Biochemist: Which surface of the target does this binder cover? The target is a histidine kinase from Alphaproteobacteria, though the sequence may be only one domain of it, and the binder is a nanobody. Here are the starting sequences, each numbered sequentially along its chain.
Target: MAISDMIADSIVAAVISDPRLPDNPIIECNAAFEALTGYTREEVIGRNCRFLTGAGTEPQLMETLRAGIRERRPVMVEILNYRKDGHPFRNAVMVAPIFDSEGELLYFLGSQMQIPDGPDESRAAAARVKVEGLSPRQRTVLLAMAKGQLNKQIAHALGVSERTVKMHRAAMLRALGAQTTADAVRLAIEAGF
Starting nanobody: QVQLVEYGGGSVQAGGYLRLSCVASGSTFPILYMGWYRQAPGKERELVASIFSNGYTDYADSVKGRFTISRDNAKNTVYLQMNSLKPEDTAVYYCAAYEYTRNGKLYWGQGTQVTVSS

Here is the predicted structure of the unmutated complex.
Amino acid sequence: MAISDMIADSIVAAVISDPRLPDNPIIECNAAFEALTGYTREEVIGRNCRFLTGAGTEPQLMETLRAGIRERRPVMVEILNYRKDGHPFRNAVMVAPIFDSEGELLYFLGSQMQIPDGPDESRAAAARVKVEGLSPRQRTVLLAMAKGQLNKQIAHALGVSERTVKMHRAAMLRALGAQTTADAVRLAIEAGF
Amino acid sequence: QVQLVEYGGGSVQAGGYLRLSCVASGSTFPILYMGWYRQAPGKERELVASIFSNGYTDYADSVKGRFTISRDNAKNTVYLQMNSLKPEDTAVYYCAAYEYTRNGKLYWGQGTQVTVSS
């Protein structure tokens, strides 16, 4: 699976960054990210996502994201960001780590979604319904993915082959109506996992 | 398998200049990022300058305004123009390259010595 396949062809804006390079730069983004932010892929590659911040961006929410990245754990905030043309938008940002089979950090997945200002429980409730609709095995696989585990680690924990894990992942994506790994991880985090 | 070869190291007097180059060969995928790092004796390796294939650059504060990184994407070659050299720039300079593949891979050169005398 190419790195771009984690985010390609989704209607949900997404990026991949590589923390093994200085300042965790974006190494890939999808067309939905370009449409949402007004920046082209060429303009974003090599930059840290903080370029979306501006004068109205909440410092405590920036610190919440930074802490999740530093601690290598999934994190979601609803933060004020700015398009290239300066237009502000409320961004439901998810960031989640991806680890190799030896437990070393490889990537961060980032997902962005424009939302209305103000509190809203409807996304969390909808995500929970979707996750609760999975089979027990599919849910176990999804939750392990949301923690950044790879197929080999999941296979070991479940006592099955990696091939079987791949089958469960494919079925889980279909059951969630998710197009990509990033979309599925986002749903798990939104559901509260 | 990507291999990196550095050129252009050597000894100069303070206030002088050097130009380093590094050629990446054996790549079957685009080289997204190339960079120069340095390591002085007893110190950790540190970023000096980096450049993405789209031209986006970054520099260590200690070299801003003195060093310039550039690349030739067709030749998979990165350059570091080092002006107004100081004794504290003395180090082994390493080339690094990031090959955009399924898992992304960072490769390192063997390094080239730069020595700046007072």

Structural biologist: It covers a mostly greasy patch with charged edges. Target Leu21, Pro22 and Pro25 form an exposed loop, met by the nanobody's Tyr33, Leu47 and Phe52. Beside it, target Glu42 to Arg47 face Asn54 and Tyr56 of CDR2. CDR3 reaches the target's first residues, Met1 to Ser4, and its strand residues Ile27, Glu28 and Tyr107. The structures are computed, and so is every shift in binding; no experiment has checked either. Each mutant is built on the running best and replaces it only if predicted to bind more strongly.

Biochemist: Take R102G/N103R first, two neighbours in CDR3. What do the old residues do?

Structural biologist: Arg102 lies against target Met1, and the backbone of Asn103 hydrogen-bonds to target Tyr107. Compared with the start, the mutant is predicted to strengthen binding by a wide margin, so both substitutions are carried forward. Gly102 now pairs backbone to backbone with target Ile3, while Arg103 makes only slight contact with Met1 and Tyr107. The binder's Tyr98 and Tyr100 both gain packing on target Ile27. Perhaps glycine, with no side chain, lets the loop sit closer, but the two changes can't be separated.

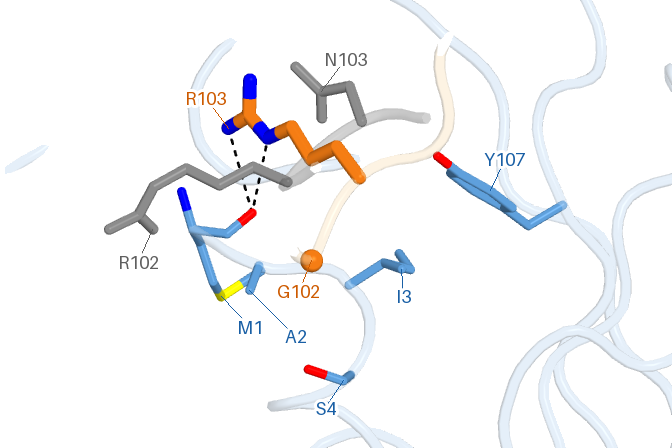
Close-up of R102G/N103R near target Met1, Ala2, Ile3, Ser4 and Tyr107, with the old side chains gray, the new ones orange and the target's residues blue. Here and below, any dashes link polar atoms that lie close in one sampled model; only those that persist from model to model count as bonds in the text.

Biochemist: Next is Y33W/Y98I, one substitution in CDR1 and one in CDR3.

Structural biologist: Tyr33 packs on target Leu21 and Pro22. Tyr98 hydrogen-bonds to target Asp18 and packs on Asp18, Leu21 and Ile27. The mutant is predicted to weaken binding greatly, and the running best stands. No reliable placement emerges for it, so there are no new contacts to read. One likely factor is that isoleucine has neither the ring nor the hydroxyl of Tyr98, though Trp33 may share the blame.

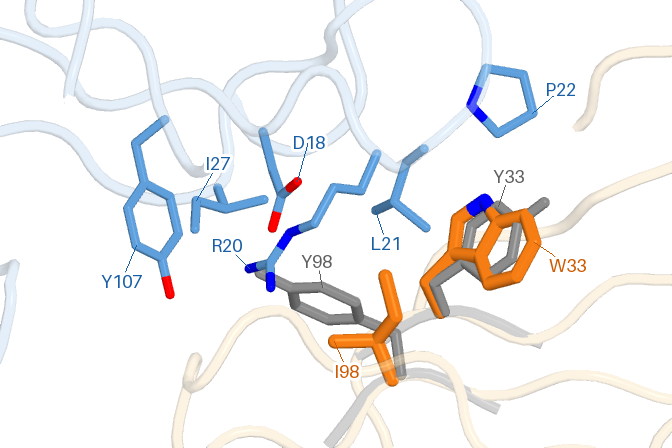
Close-up of Y33W/Y98I, laid onto the earlier design's pose, with target Asp18, Arg20, Leu21, Pro22, Ile27 and Tyr107.

Biochemist: Then Y100W/R103N, which puts the starting asparagine back at 103. Where do the old residues sit?

Structural biologist: Tyr100 packs on target Ile3 and Ile27, and Arg103 has its slight contact with Met1 and Tyr107. The mutant is predicted to strengthen binding, and it becomes the running best. Trp100 now packs on target Ser4, Ile27, Glu28 and Tyr107 and hydrogen-bonds to Glu28. The side chain of Asn103 bonds to the backbone of Ile3, and Gly102 adds a backbone pairing with Ser4. Tryptophan's larger aromatic surface probably helps, but Asn103 arrives with it.

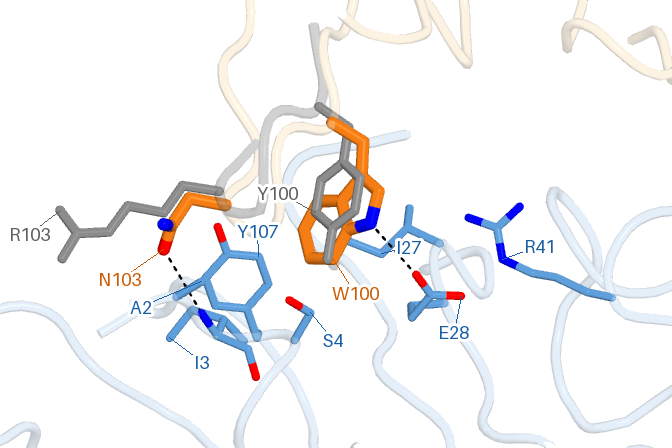
Close-up of Y100W/R103N with target Ala2, Ile3, Ser4, Ile27, Glu28, Arg41 and Tyr107.

Biochemist: What about Y33P/F52W/L106Y?

Structural biologist: Tyr33 covers target Leu21 and Pro22, Phe52 packs on Leu21, Pro25 and Gly46, and Leu106 only grazes Leu21. The prediction is much weaker binding, and all three substitutions are dropped. The mutant can't be placed with confidence. Proline at 33 gives up an aromatic ring that had lain on the greasy loop, which may matter, but the trio can't be untangled.

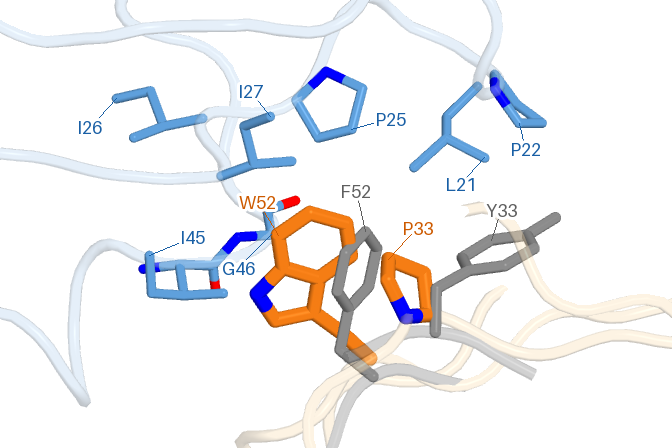
Close-up of Y33P/F52W, laid onto the earlier design's pose, with target Leu21, Pro22, Pro25, Ile26, Ile27, Ile45 and Gly46.

Biochemist: Now Y56R/G102P. What is Tyr56 doing in the running best?

Structural biologist: Its side chain hydrogen-bonds to the backbone of target Glu43 and packs on Gly46 and Arg47. Gly102 pairs through its backbone with Ile3 and Ser4. The mutant is predicted to weaken binding severely, so the running best is unchanged. Arg56 still lies on Gly46 and Arg47, but that sets two positive charges close together, a plausible penalty. Pro102 keeps only the Ile3 pairing, and Trp100 loses Ser4, Tyr107 and its hydrogen bond to Glu28.

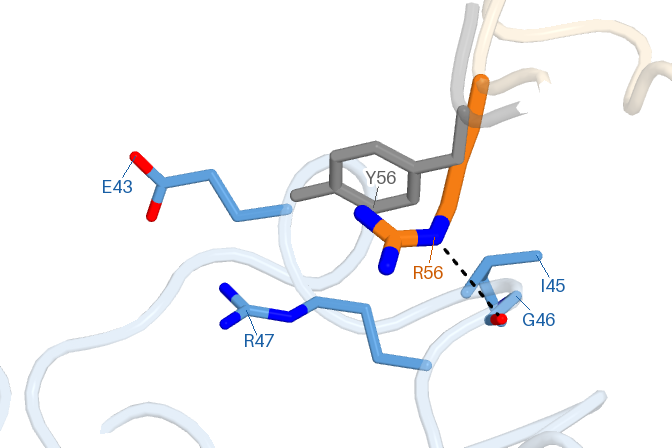
Close-up of Y56R with target Glu43, Ile45, Gly46 and Arg47.

Biochemist: And Y56E/G102D, with negative charges at the same two positions?

Structural biologist: The old contacts are the same: Tyr56 on Glu43, Gly46 and Arg47, and Gly102 on Ile3 and Ser4. Binding is again predicted to weaken greatly, and neither substitution is kept. Glu56 touches only Arg47. Asp102 packs on target Ala2 and keeps the Ile3 pairing, while Trp100 shifts onto Ile3 and loses Ser4 and Glu28. Glu56 has the opposite charge to Arg47, so charge at that contact doesn't explain the loss; the missing contacts may.

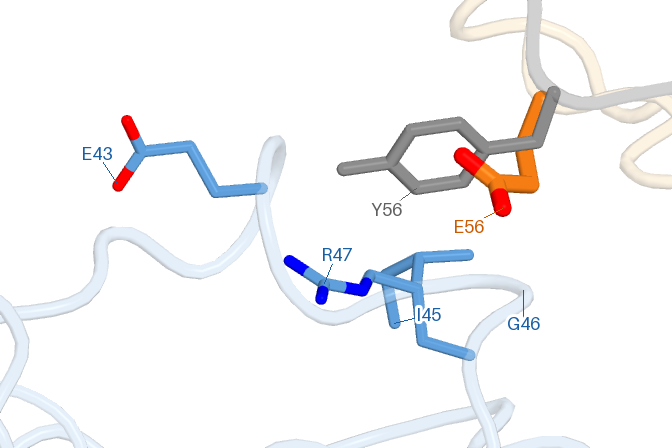
Close-up of Y56E with target Glu43, Ile45, Gly46 and Arg47.

Biochemist: F52Y/Y56F/Y98N moves one hydroxyl on, takes one off and removes a ring.

Structural biologist: Phe52 packs on target Leu21, Pro25 and Gly46, Tyr56 holds Glu43, Gly46 and Arg47, and Tyr98 contacts Asp18, Leu21 and Ile27. This mutant is predicted to bind far more weakly, and the running best remains. Its position on the target is unresolved. Phe56 has no hydroxyl with which to replace Tyr56's hydrogen bond, and Asn98 has no ring, so either could contribute.

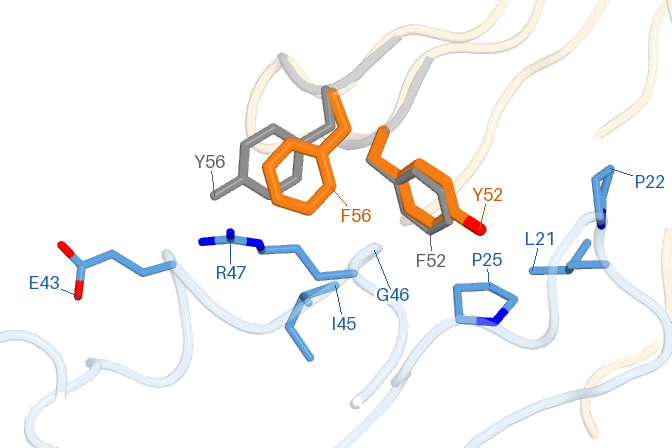
Close-up of F52Y/Y56F, laid onto the earlier design's pose, with target Leu21, Pro22, Pro25, Glu43, Ile45, Gly46 and Arg47.

Biochemist: N54D/G102L: what does Asn54 hold on to?

Structural biologist: Its side chain hydrogen-bonds to the backbone of target Glu42 and Ile45 and packs on Glu42, while Gly102 pairs with Ile3 and Ser4. A large loss of binding is predicted, and both substitutions are discarded. The prediction gives no dependable pose. Asp54 would bring a negative charge beside Glu42, a likely source of repulsion, though Leu102 could be just as much to blame.

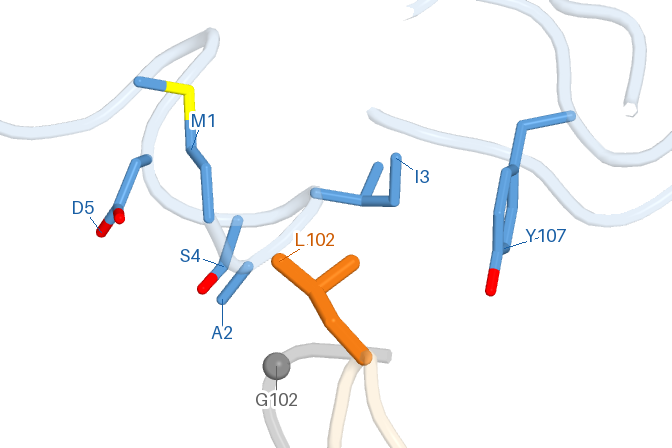
Close-up of G102L, laid onto the earlier design's pose, with target Met1, Ala2, Ile3, Ser4, Asp5 and Tyr107.

Biochemist: Consider L32Y/F52T.

Structural biologist: Leu32 packs on target Ile27 and Ile45, and Phe52 on Leu21, Pro25 and Gly46. The mutant is predicted to weaken binding by a wide margin, leaving the running best in place. Again its pose is too uncertain to read contacts from. Threonine is smaller and more polar than phenylalanine, so it probably covers the greasy loop less well; the part played by Tyr32 is unclear.

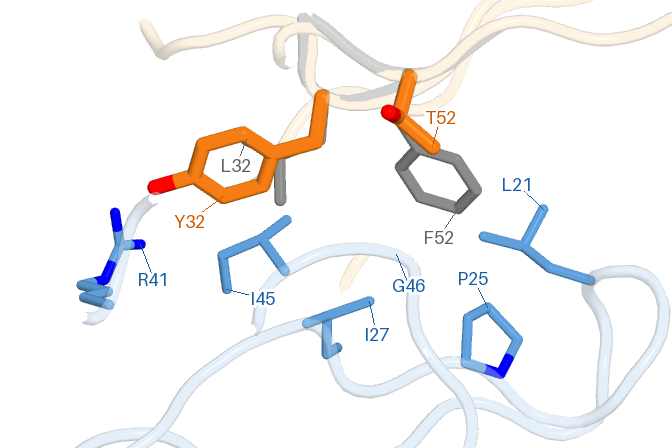
Close-up of L32Y/F52T, laid onto the earlier design's pose, with target Leu21, Pro25, Ile27, Arg41, Ile45 and Gly46.

Biochemist: Y56R/W100S/G102R changes CDR2 once and CDR3 twice. What is at stake?

Structural biologist: Tyr56 has its contacts with Glu43, Gly46 and Arg47. Trp100 packs on Ser4, Ile27, Glu28 and Tyr107 and bonds to Glu28, and Gly102 pairs with Ile3 and Ser4. Binding is predicted to weaken greatly, and nothing is carried forward. Ser100 scarcely meets Ile3, and Arg56 again sits near the like-charged Arg47. Arg102 packs on target Met6, with backbone bonds to Met1 and Tyr107, while Asn103 loses its bond to Ile3. Serine is far too small to replace tryptophan's packing, which probably accounts for part of the loss.

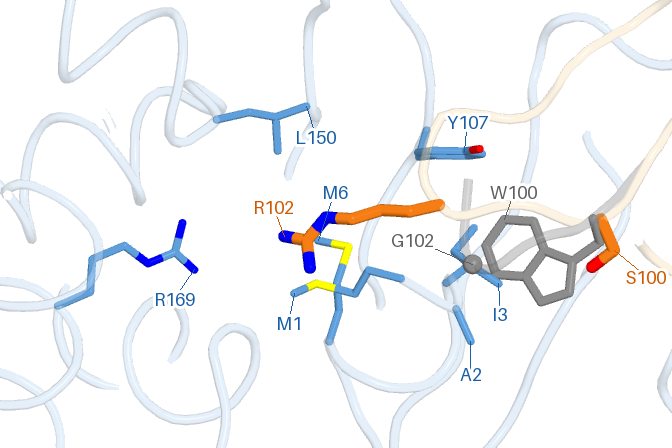
Close-up of W100S/G102R, with the old binder laid onto the new pose and target Met1, Ala2, Ile3, Met6, Tyr107, Leu150 and Arg169.

Biochemist: And Y56G/W100M/G102P?

Structural biologist: The same three residues are replaced, with the contacts just described. The mutant is predicted to weaken binding heavily, so the running best holds. Gly56 has no lasting contact, and Met100 just brushes Ile27. Pro102 packs on Ala2 and keeps the Ile3 pairing. The backbone of Asn103 gains a bond to target Arg20, but its side chain loses Ile3, and Gly104 loses its backbone bond to Tyr107. Losing two aromatic side chains at once is a reasonable, if partial, explanation.

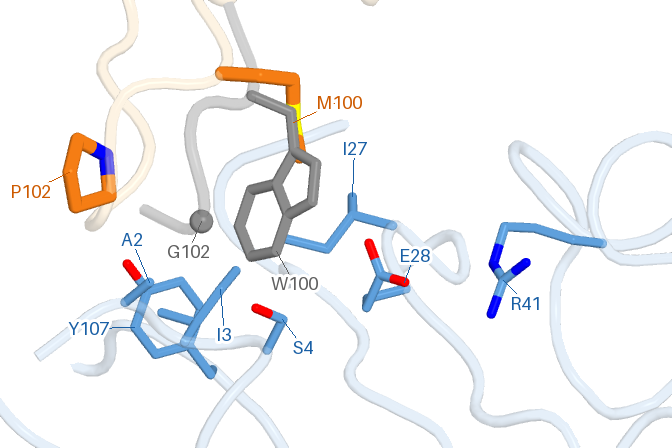
Close-up of W100M/G102P with target Ala2, Ile3, Ser4, Ile27, Glu28, Arg41 and Tyr107.

Biochemist: F52L/Y98Q keeps a greasy residue at 52 and a polar one at 98.

Structural biologist: Phe52 sits on Leu21, Pro25 and Gly46; Tyr98 bonds to Asp18 and packs on Asp18, Leu21 and Ile27. The predicted result is much weaker binding, and both old residues stay. No trustworthy pose is found. Both substitutions remove an aromatic ring, which may be the common fault, but neither is tested alone.

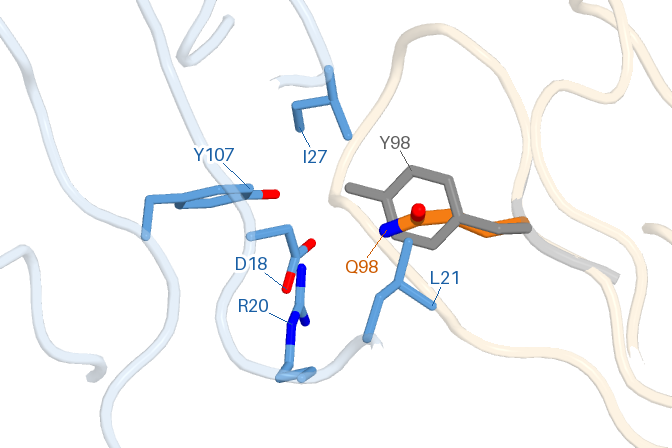
Close-up of Y98Q, laid onto the earlier design's pose, with target Asp18, Arg20, Leu21, Ile27 and Tyr107.

Biochemist: F52H/Y98H retains a ring at both positions. Does that change the picture?

Structural biologist: The contacts at risk are the same as for the previous pair. This mutant, too, is predicted to weaken binding greatly, and the running best is kept. Its placement is equally unsure. Histidine is aromatic but smaller and more polar than phenylalanine, so it likely suits the greasy loop less well.

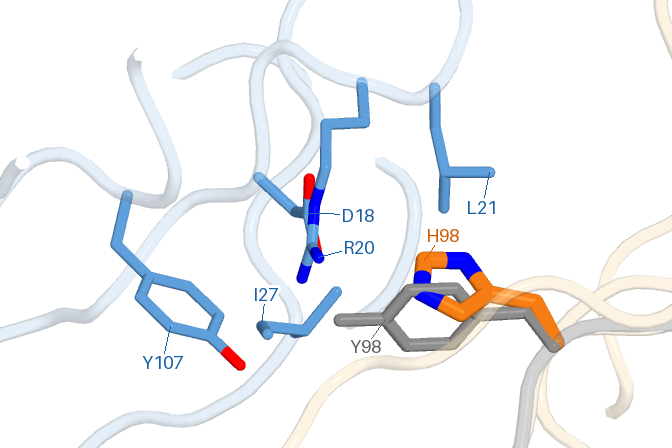
Close-up of Y98H, laid onto the earlier design's pose, with target Asp18, Arg20, Leu21, Ile27 and Tyr107.

Biochemist: W100R/G102P/K105P is all in CDR3.

Structural biologist: Trp100 packs on Ser4, Ile27, Glu28 and Tyr107 and bonds to Glu28, Gly102 pairs with Ile3 and Ser4, and Lys105 has no lasting contact. Binding is predicted to weaken by a large amount, so the three substitutions go no further. The pose is not resolved. Arg100 could in principle attract Glu28, so charge offers no simple explanation; the lost aromatic packing may count for more.

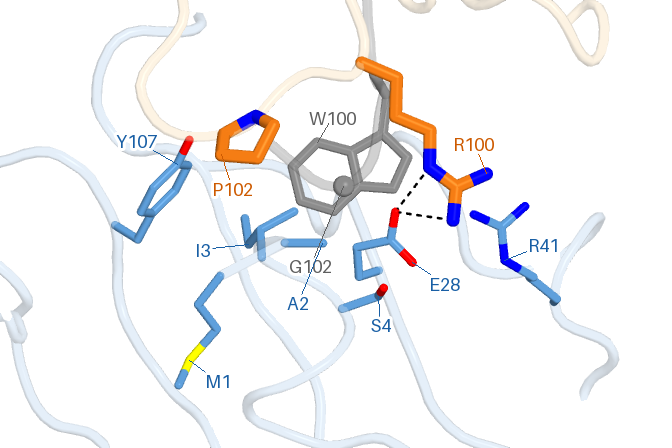
Close-up of W100R/G102P with target Met1, Ala2, Ile3, Ser4, Glu28, Arg41 and Tyr107.

Biochemist: Then Y56W/D58S/T101S. Do all three old residues touch the target?

Structural biologist: Only Tyr56 does, through Glu43, Gly46 and Arg47; Asp58 and Thr101 have no lasting contact. The mutant is predicted to strengthen binding, and it replaces the running best. Trp56 packs on Arg47 but gives up the Glu43 bond and the Gly46 contact, and Ser58 and Ser101 still touch nothing steadily. The contacts therefore don't explain the gain, and it can't be assigned to any one substitution.

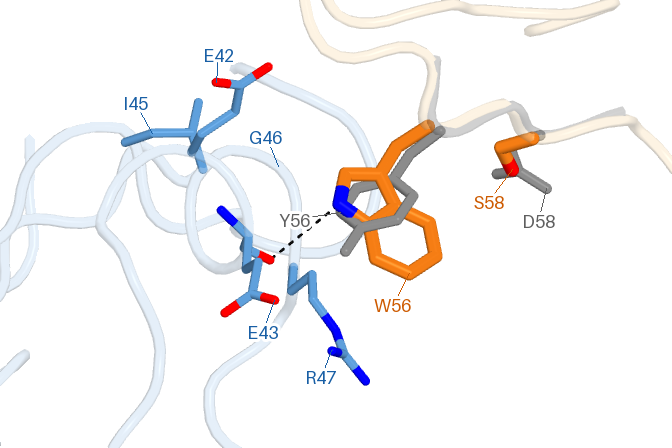
Close-up of Y56W/D58S with target Glu42, Glu43, Ile45, Gly46 and Arg47.

Biochemist: So which design comes out on top?

Structural biologist: This one, with predicted binding far stronger than the start's. It differs by Y56W, D58S, Y100W, T101S and R102G, with Asn103 back as it began.
Final nanobody: QVQLVEYGGGSVQAGGYLRLSCVASGSTFPILYMGWYRQAPGKERELVASIFSNGWTSYADSVKGRFTISRDNAKNTVYLQMNSLKPEDTAVYYCAAYEWSGNGKLYWGQGTQVTVSS

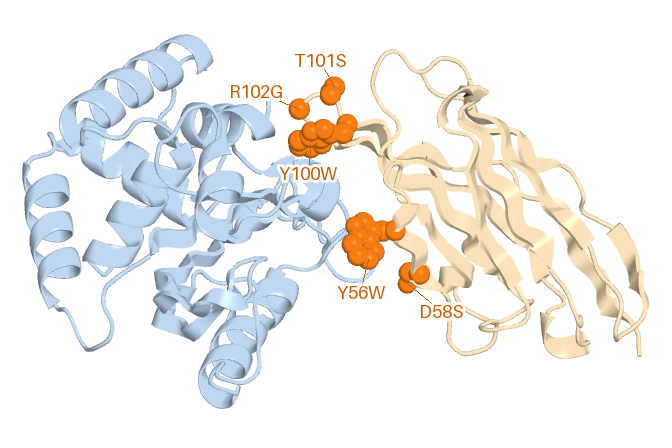
The whole final complex, target pale blue and binder pale orange, with the side chains that differ from the start as orange spheres.

Biochemist: What does this target want from a binder?

Structural biologist: The predictions favor broad aromatic side chains over its greasy loop and strand. Phe52 on Leu21, Pro25 and Gly46, and Tyr98 on Asp18, Leu21 and Ile27, are best left alone: every replacement tried there goes with a large predicted loss. Tyr33 also looks worth keeping on Leu21 and Pro22. At 100, tryptophan is favored over tyrosine, while serine, methionine and arginine all appear in weakened mutants.

At 102, glycine is favored for its backbone pairing with Ile3 and Ser4; proline, aspartate, leucine and arginine all coincide with losses. At 54, asparagine suits the backbone of Glu42 and Ile45, and an added negative charge there is best avoided. Position 56, facing Arg47, accepts tyrosine or tryptophan, while arginine, glutamate, glycine and phenylalanine occur only in weakened mutants. Position 103 is less settled, since arginine and then asparagine each arrive with a predicted gain.

One doubt covers all of this: no substitution is ever tested alone, so these are preferences drawn from combinations, and single mutants would be the way to separate them.